A cysteine, the first of the Cys-x-x-Cys pair typical of thioredoxins, sits in a loop within this binding site. Helices flank it on one side and an arginine-rich N-terminal strand on the other. The target is a thioredoxin family protein from cyanobacteria, and the binder is a nanobody.

Target sequence: MTGRSQRRRTFLMASGGLASFLVGMGSLQQSRAAEMGKRMPEFAGIDTWLNSEPLTMKGLRGQVVGVQFWTFGCINCQRTLPHITSLYDTYADQGFVLVGVHTPEFPHERDLGNIEKAMQKWQIRYPVAVDNQFRTWRAYNNRYWPHLFLADRSGILRFDHIGEGRYGDIQRAVELLLQLNSAPQG

Starting nanobody: EVQLVESGGGLVQPGGSLRLSCTTSTSEKIDFNHGWYRQAPGKQRELVASILLSGLTFYADSMKGRFTISRDNARNTVFLEMNNLTTEDTAVYYCNARLETDVFSADEYWGQGTQVTVSS

In silico complex, binder last:
Amino acid sequence: MTGRSQRRRTFLMASGGLASFLVGMGSLQQSRAAEMGKRMPEFAGIDTWLNSEPLTMKGLRGQVVGVQFWTFGCINCQRTLPHITSLYDTYADQGFVLVGVHTPEFPHERDLGNIEKAMQKWQIRYPVAVDNQFRTWRAYNNRYWPHLFLADRSGILRFDHIGEGRYGDIQRAVELLLQLNSAPQG
Amino acid sequence: EVQLVESGGGLVQPGGSLRLSCTTSTSEKIDFNHGWYRQAPGKQRELVASILLSGLTFYADSMKGRFTISRDNARNTVFLEMNNLTTEDTAVYYCNARLETDVFSADEYWGQGTQVTVSS
């Protein structure tokens, strides 16, 4: 029983995503995933929101929106969280909204109490959408944790980044998007 | 190379306590999530407790309140303190360490297991 094993981290999602991907590929006229230069998908099938009332991408027009897929046990997510929370804390009052989409990798990551415990540890103040059924994950065609998507004030995807790092590029992207069409929107 | 060395198992009477230890040896500083799992005869291996890189701890519902996971980073050692043991806690207990070097894959490391037997 001793020893090392290596496996793809997206295996669980790949099984469910494989079925979804196969169906999606067979339905080429259906929607699509988050694509650069296109409207970011809605938050699909979210029954539970933490730190906010339910949100929609349509309702967030006028704001620069970040969508971060994460799960609390992911080591790459844990290393990223200080940077992402700092980004939100710095720009939230300037028209930047961040939504953390928590999509579980393991069964215990579906538990709301566990998610809340992690949010307290990391002082996460931005809204979190609980995506236990992978519905928003599939709508975005996401495959990895963490994955950050940035939309401009019209809801159009302008930047994305998979994994850790590039925090200076991410900050510059948020700043640029905030300056574009800076008129307030209701 | 990463190796996990478990200790602390043994025979204990019902109501007793044991402390399991798992030392991770490695030539490099590596960020791990750790966990304790157990497998009773004829049953599937199940999560008992986990401690994340961040220090957050999680427990299976049946162990909550009786078992405590902790980590001594200076000694690269993870502990499982087990109190108020019953015969249903009899199992082989395994230490696990999980490493994620990129977003595509994870490495898992397992110890050899340490037997815990609760009987009068």

All structures and binding effects described here are computer predictions, not laboratory measurements. Residues are numbered sequentially along each chain, not by an antibody scheme.

At the start, the nanobody's CDR1 and CDR2 loops meet the target around Phe72 to Arg79 and along the helix running from Asn114 to Trp122. CDR3 reaches past the target's Cys74 and pairs with the N-terminal strand. Every swap is made in the nanobody, and each variant is compared with the template, the best design so far.

## Three swaps in CDR3

What do E100W, V103N and A106Y do together? The calculation strongly disfavors them. The binder's Glu100 had a salt bridge to the target's Arg9 and a hydrogen bond to the Ile75 backbone; tryptophan only packs on Ile75. Asn103 trades packing on the target's Tyr144 and Ile162 for a bond to the Glu164 backbone, and Tyr106 loses the backbone pairing with Arg7. Any of these losses could be responsible.

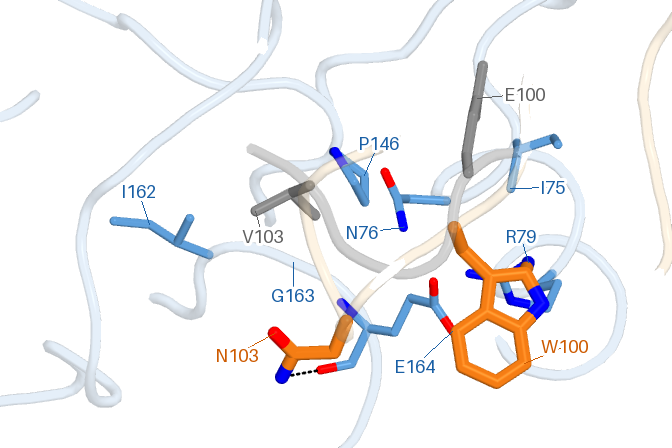
E100W and V103N near the target's Ile75, Ile162 and Glu164, with old side chains gray, new ones orange and target residues blue. The close-ups each come from a single predicted structure, whose polar contacts are dashed; a bond that most other predictions lack is treated as absent in the text.

## A hydroxyl at position 104

Does F104Y, in CDR3, make a difference? It is favored by the calculation and becomes the template. Either ring packs on the target's Tyr144 while the backbone pairs with Arg9. The hydroxyl finds no steady partner, so the contacts do not explain the gain.

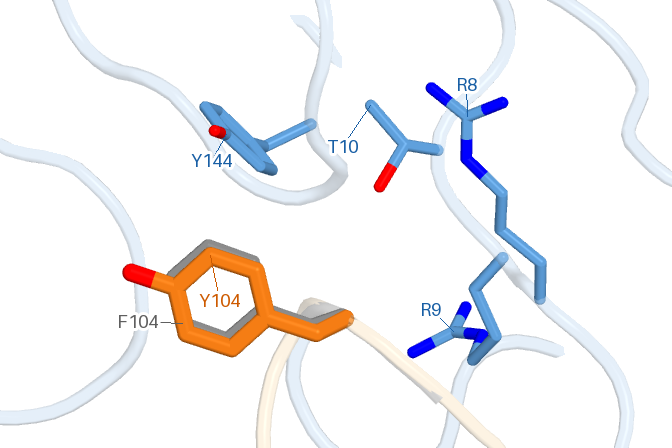
F104Y beside the target's Arg9 and Tyr144.

## CDR1 and CDR3 together

What happens when N33D accompanies Y104F? This variant is heavily disfavored, and the nanobody docks differently. Its Asn33 had bonded to the target's Gly73 backbone and Gln78 and packed on Ile75. Asp33 ends up near a like charge, the target's Asp169, while Phe104 moves to Ser86 and Gln171. Aspartate lacks the amide's hydrogen bond donor, which may matter, but two things changed at once.

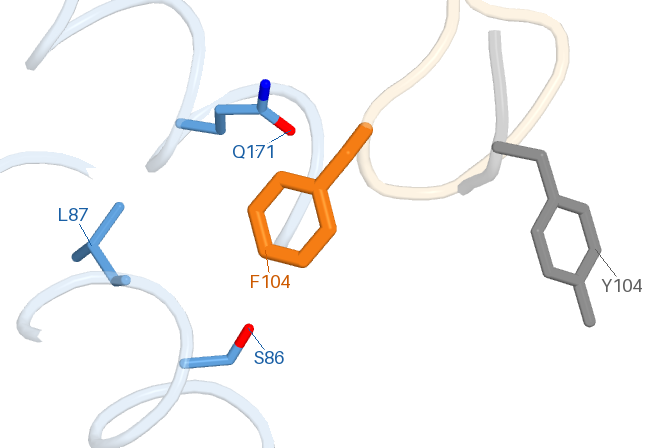
Y104F with the designs superimposed, near the target's Ser86, Leu87 and Gln171.

## Positions 30, 100 and 106

How do I30R, E100Q and A106T fare? The calculation favors the trio, which is carried forward. Position 30, in CDR1, makes no steady contact before or after. Gln100 gives up the salt bridge to the target's Arg9 but bonds to the backbone of both Ile75 and Asn76, and it no longer sets a negative charge beside Glu105. Thr106 exchanges backbone pairing with Arg7 for a bond to that glutamate and packing on Phe106. Neutral polar groups may suit this patch of mixed charge, though no single swap can take the credit.

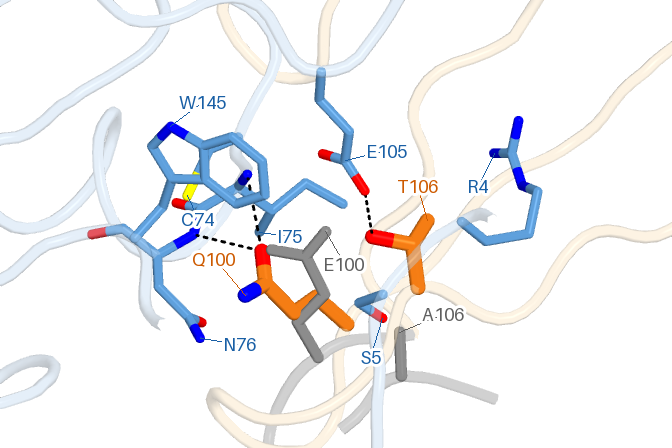
E100Q and A106T near the target's Ile75, Asn76 and Glu105.

## A charge at position 53

Can CDR2 accommodate L53D? The calculation disfavors it by a wide margin. The leucine only grazed the target's Ile75, Gln78 and Arg79, yet with aspartate the nanobody relocates and forms a salt bridge with Arg166. A carboxylate may be poorly suited to lying beside the greasy Ile75.

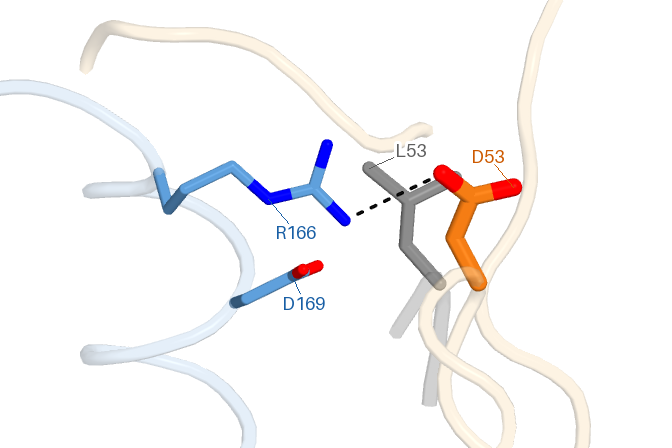
L53D with the designs superimposed, near the target's Arg166 and Asp169.

## Position 104 by itself

What does Y104F do alone in the present template? It is plainly disfavored. Both rings pack on the target's Tyr144, so the reason remains hidden, but the result agrees with the earlier preference for tyrosine.

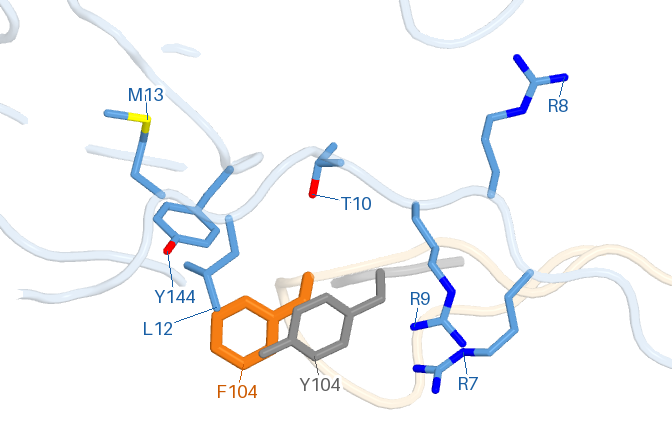
Y104F near the target's Arg9, Thr10 and Tyr144.

## Consecutive CDR3 residues

What if Y104F comes with S105D and T106I? The combination is strongly disfavored by the calculation. Phe104 stays on the target's Tyr144, and Asp105 turns serine's hydrogen bond with Arg7 into a salt bridge. Ile106, however, rests on the target's Glu105 without threonine's bond to it. Covering a carboxylate with a nonpolar group could add to the cost of Y104F.

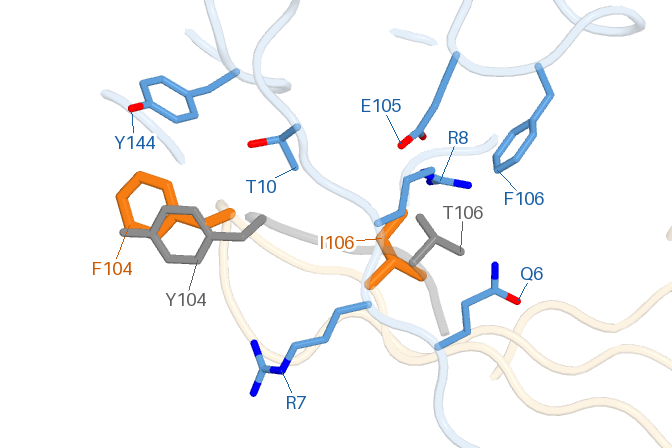
T106I and Y104F near the target's Glu105, Phe106 and Tyr144.

## A longer side chain at position 54

Is there room in CDR2 for S54R? The calculation comes down heavily against it. Serine bonded through its backbone to the target's Gln78 and packed on Trp122. Arginine keeps both contacts and reaches Pro82, while the binder's framework residue Leu47 leaves the target's His108. The added contacts do not explain the drop; bulk, or positive charge near the target's Lys121, might.

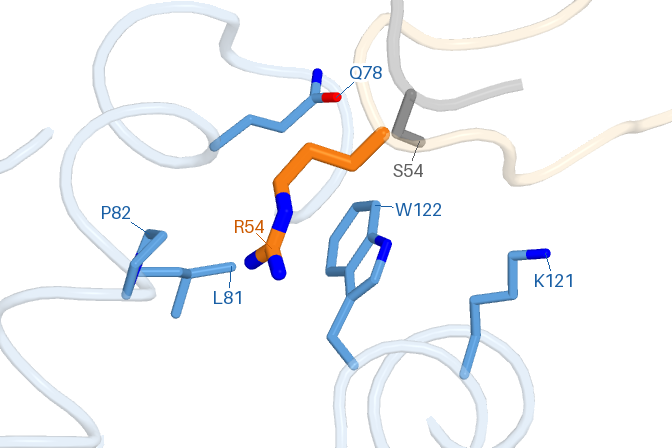
S54R among the target's Gln78, Pro82, Lys121 and Trp122.

## Two aromatic positions

How does the nanobody respond to F58S with Y104F? The pair is strongly disfavored, and no reliable binding arrangement emerges. In the template, Phe58 of CDR2 lies against the target's Phe72, Asn114 and Lys117. Serine is too small to cover that surface, a plausible loss on top of the change at 104.

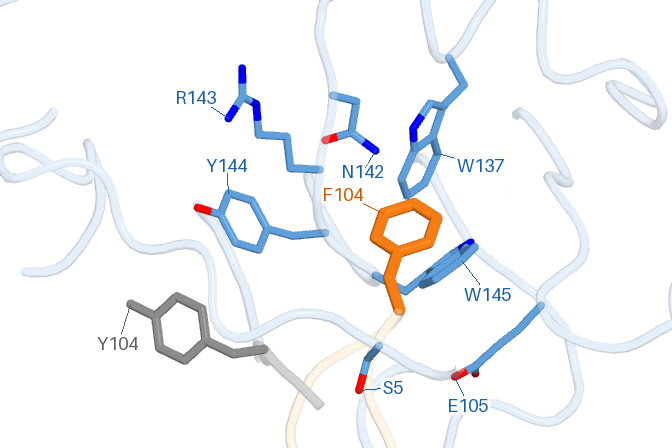
Y104F overlaid on the template's pose, near the target's Arg143, Tyr144 and Trp145.

## Hydroxyls in CDR2 and CDR3

What comes of F58Y with D102T? The calculation sharply disfavors this variant and cannot place it with confidence. The binder's Asp102 only brushed the target's Arg7 and Asn76, whereas Phe58 was well packed against Phe72. That casts suspicion on position 58, though this pair cannot settle the matter.

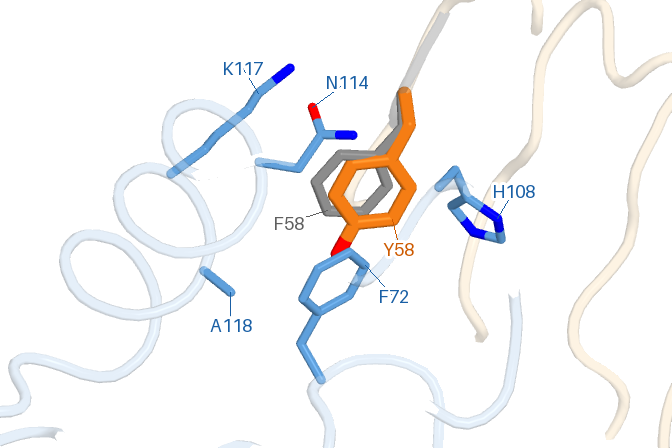
F58Y overlaid on the template's pose, near the target's Phe72, Asn114 and Lys117.

## Along CDR3

Where do R98I, Y104F and S105D leave the design? They are plainly disfavored. Ile98 packs on the target's Phe106 as arginine did, and Phe104 remains on Tyr144. Asp105 loses serine's bond to Arg7 and merely skims Arg8. Since Y104F alone gives a similar setback, the other two swaps cannot be shown to help or harm.

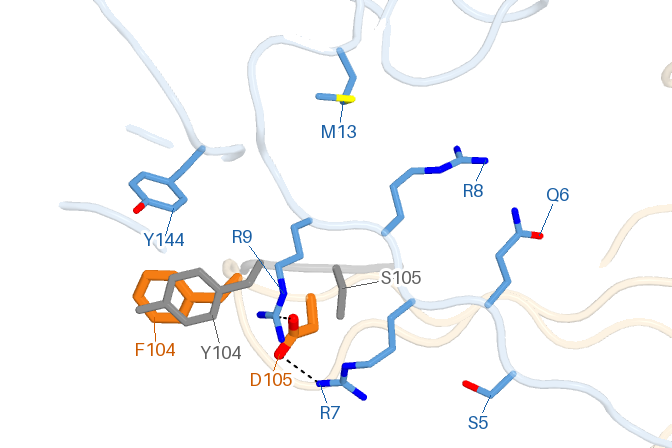
Y104F and S105D near the target's Arg7, Arg8 and Tyr144.

## An amide at position 56

Can L56N serve in CDR2? It is strongly disfavored by the calculation, leaving the nanobody's position uncertain. The leucine lay across the target's Lys117, Ala118 and Lys121. Lysines are charged at their tips but have hydrocarbon stems, and these, with the alanine, probably make a nonpolar seat that asparagine fills poorly.

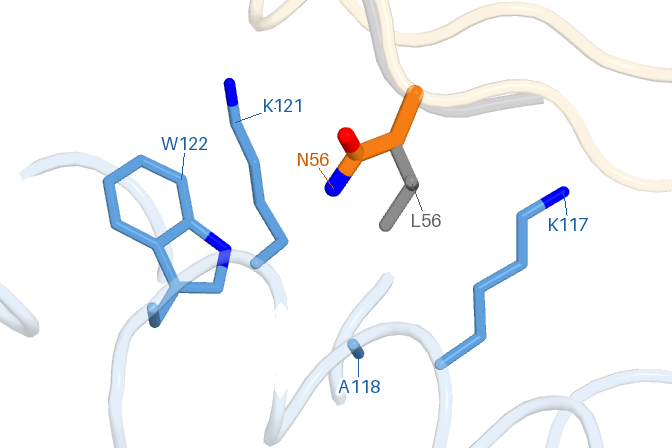
L56N overlaid on the template's pose, near the target's Lys117, Ala118 and Lys121.

## A branched side chain at position 33

What about N33V in CDR1? The calculation weighs heavily against it and finds no dependable docking. Valine might still pack on the target's Ile75, but its side chain cannot bond to the Gly73 backbone or Gln78. Aspartate also fared badly here, albeit with another swap, which suggests that the amide itself matters.

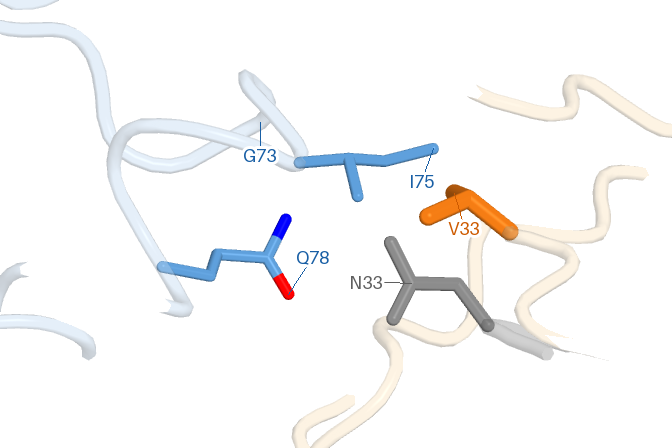
N33V beside the target's Gly73, Ile75 and Gln78.

## Position 58 by itself

How does F58Y perform without D102T? It is strongly disfavored. Tyrosine retains the packing on the target's Phe72, Asn114 and Lys117 and even adds a bond to the Asn114 backbone, so the contacts offer no explanation. This swap alone could account for the earlier pair's large setback.

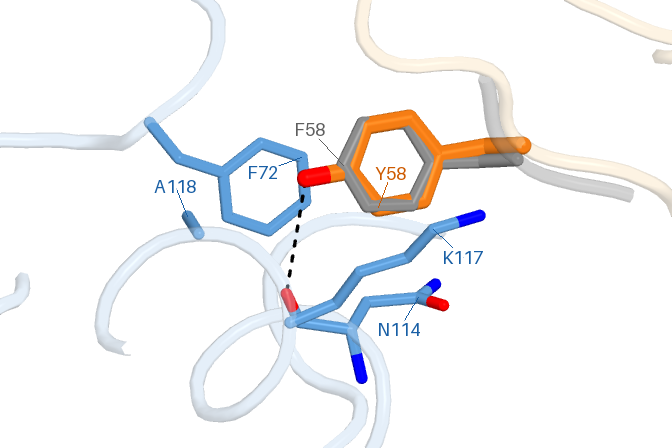
F58Y against the target's Phe72, Asn114 and Lys117.

## Positions 53 and 107

What follows from L53I with D107Y? The calculation favors them, and both enter the template. Ile53 packs on the target's Ile75 and Gln78, which leucine scarcely reached. In CDR3, Tyr107 replaces aspartate's salt bridge to Arg7 with packing on Arg4 and Gln6 and a hydrogen bond to Gln6. The binder's Gln100 also shifts from the target's Asn76 toward Arg9 and Ile75. Closer packing at either swapped position could underlie the gain.

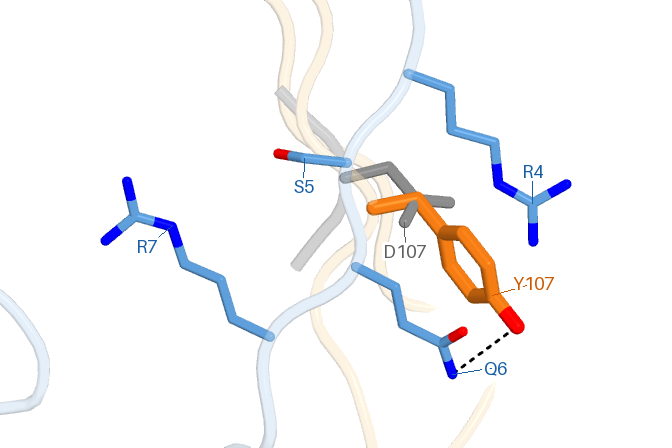
D107Y along the target's Arg4, Ser5, Gln6 and Arg7.

## A shorter amide at position 100

Does Q100N change anything? The calculation is essentially indifferent, so the template keeps glutamine. Asparagine still packs on the target's Ile75 and bonds to its backbone, but no longer reaches Arg9 or Glu105. Those longer-range contacts seem dispensable, or are offset as the binder's Asn33 regains a bond to the target's Gln78.

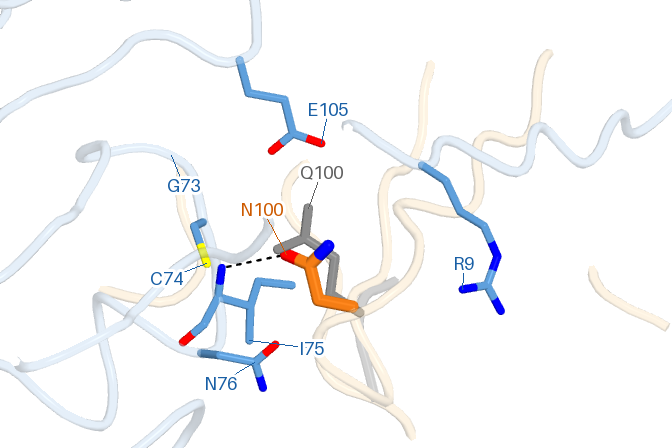
Q100N near the target's Arg9, Ile75 and Glu105.

## A charge at position 56

How is L56R received? It is heavily disfavored, with no trustworthy placement of the nanobody. Arginine would bring positive charge to where leucine packed between the target's Lys117 and Lys121. Repulsion may contribute, but neutral asparagine did badly too, so the loss of leucine's nonpolar fit is the likelier common cause.

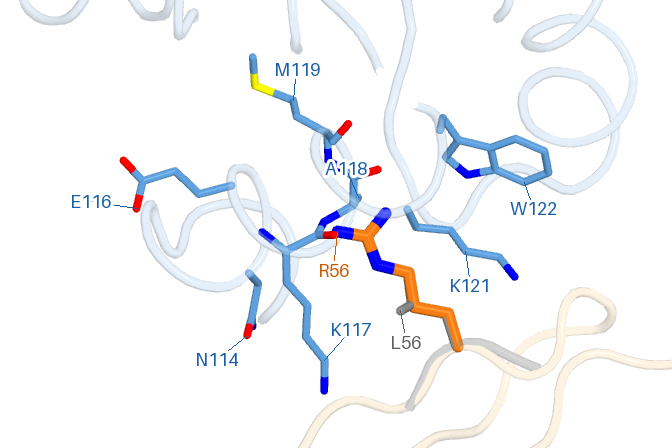
L56R overlaid on the template's pose, near the target's Lys117, Ala118 and Lys121.

## A swap in each loop

What do D31L, I53T and Y107N do in combination? They are strongly disfavored by the calculation, which settles on no clear binding arrangement. Leu31 cannot keep aspartate's salt bridge to the target's Arg79. Thr53 offers less nonpolar surface to Ile75, and Asn107 lacks the ring that lay on Arg4 and Gln6. Their separate costs are unknown.

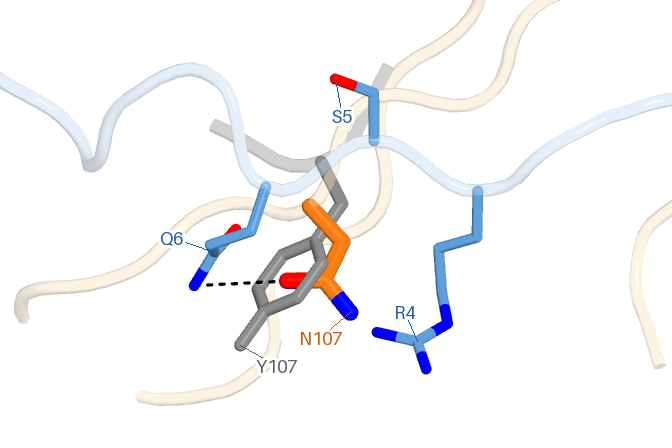
Y107N beside the target's Arg4, Ser5 and Gln6.

## What this target asks for

The best design overall carries I30R, L53I, E100Q, F104Y, A106T and D107Y. The calculation favors it greatly over the starting nanobody and models its interface with confidence.

Final nanobody: EVQLVESGGGLVQPGGSLRLSCTTSTSEKRDFNHGWYRQAPGKQRELVASILISGLTFYADSMKGRFTISRDNARNTVFLEMNNLTTEDTAVYYCNARLQTDVYSTYEYWGQGTQVTVSS

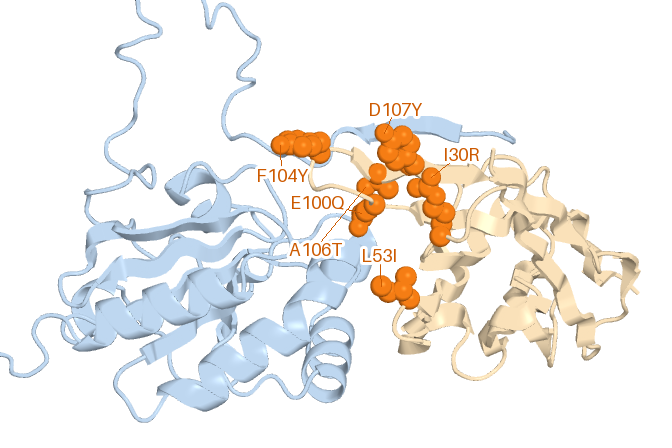
The final complex, with the target pale blue, the nanobody pale orange and the side chains that differ from the start as orange spheres.

Around the target's cysteine loop and helices, the predictions favor a close fit from CDR1 and CDR2. They favor the binder's Asn33 bonding to the Gly73 backbone, a small Ser54 beside Gln78 and Trp122, Leu56 across the lysine stems, and Phe58 against Phe72. A branched nonpolar residue at 53 appears to suit the target's Ile75. The binder's Asp31 pairs with Arg79, though it was never tested alone.

In CDR3, the predictions favor an amide of either length at 100, bonded to the target's Ile75 backbone, and tyrosine over phenylalanine at 104, packed on Tyr144 alongside the binder's Val103. The loop's backbone pairs with the target's Ser5, Arg7 and Arg9. A threonine at 106 facing the target's Glu105 and a tyrosine at 107 lying along the strand belong to favored variants, but only as parts of combinations.

The predictions argue against valine at 33, aspartate at 53, arginine at 54, polar or charged residues at 56, and even an added hydroxyl at 58. They also give little reason to chase salt bridges with the arginine-rich strand, since favored variants gave up such bridges while gaining neutral hydrogen bonds and packing.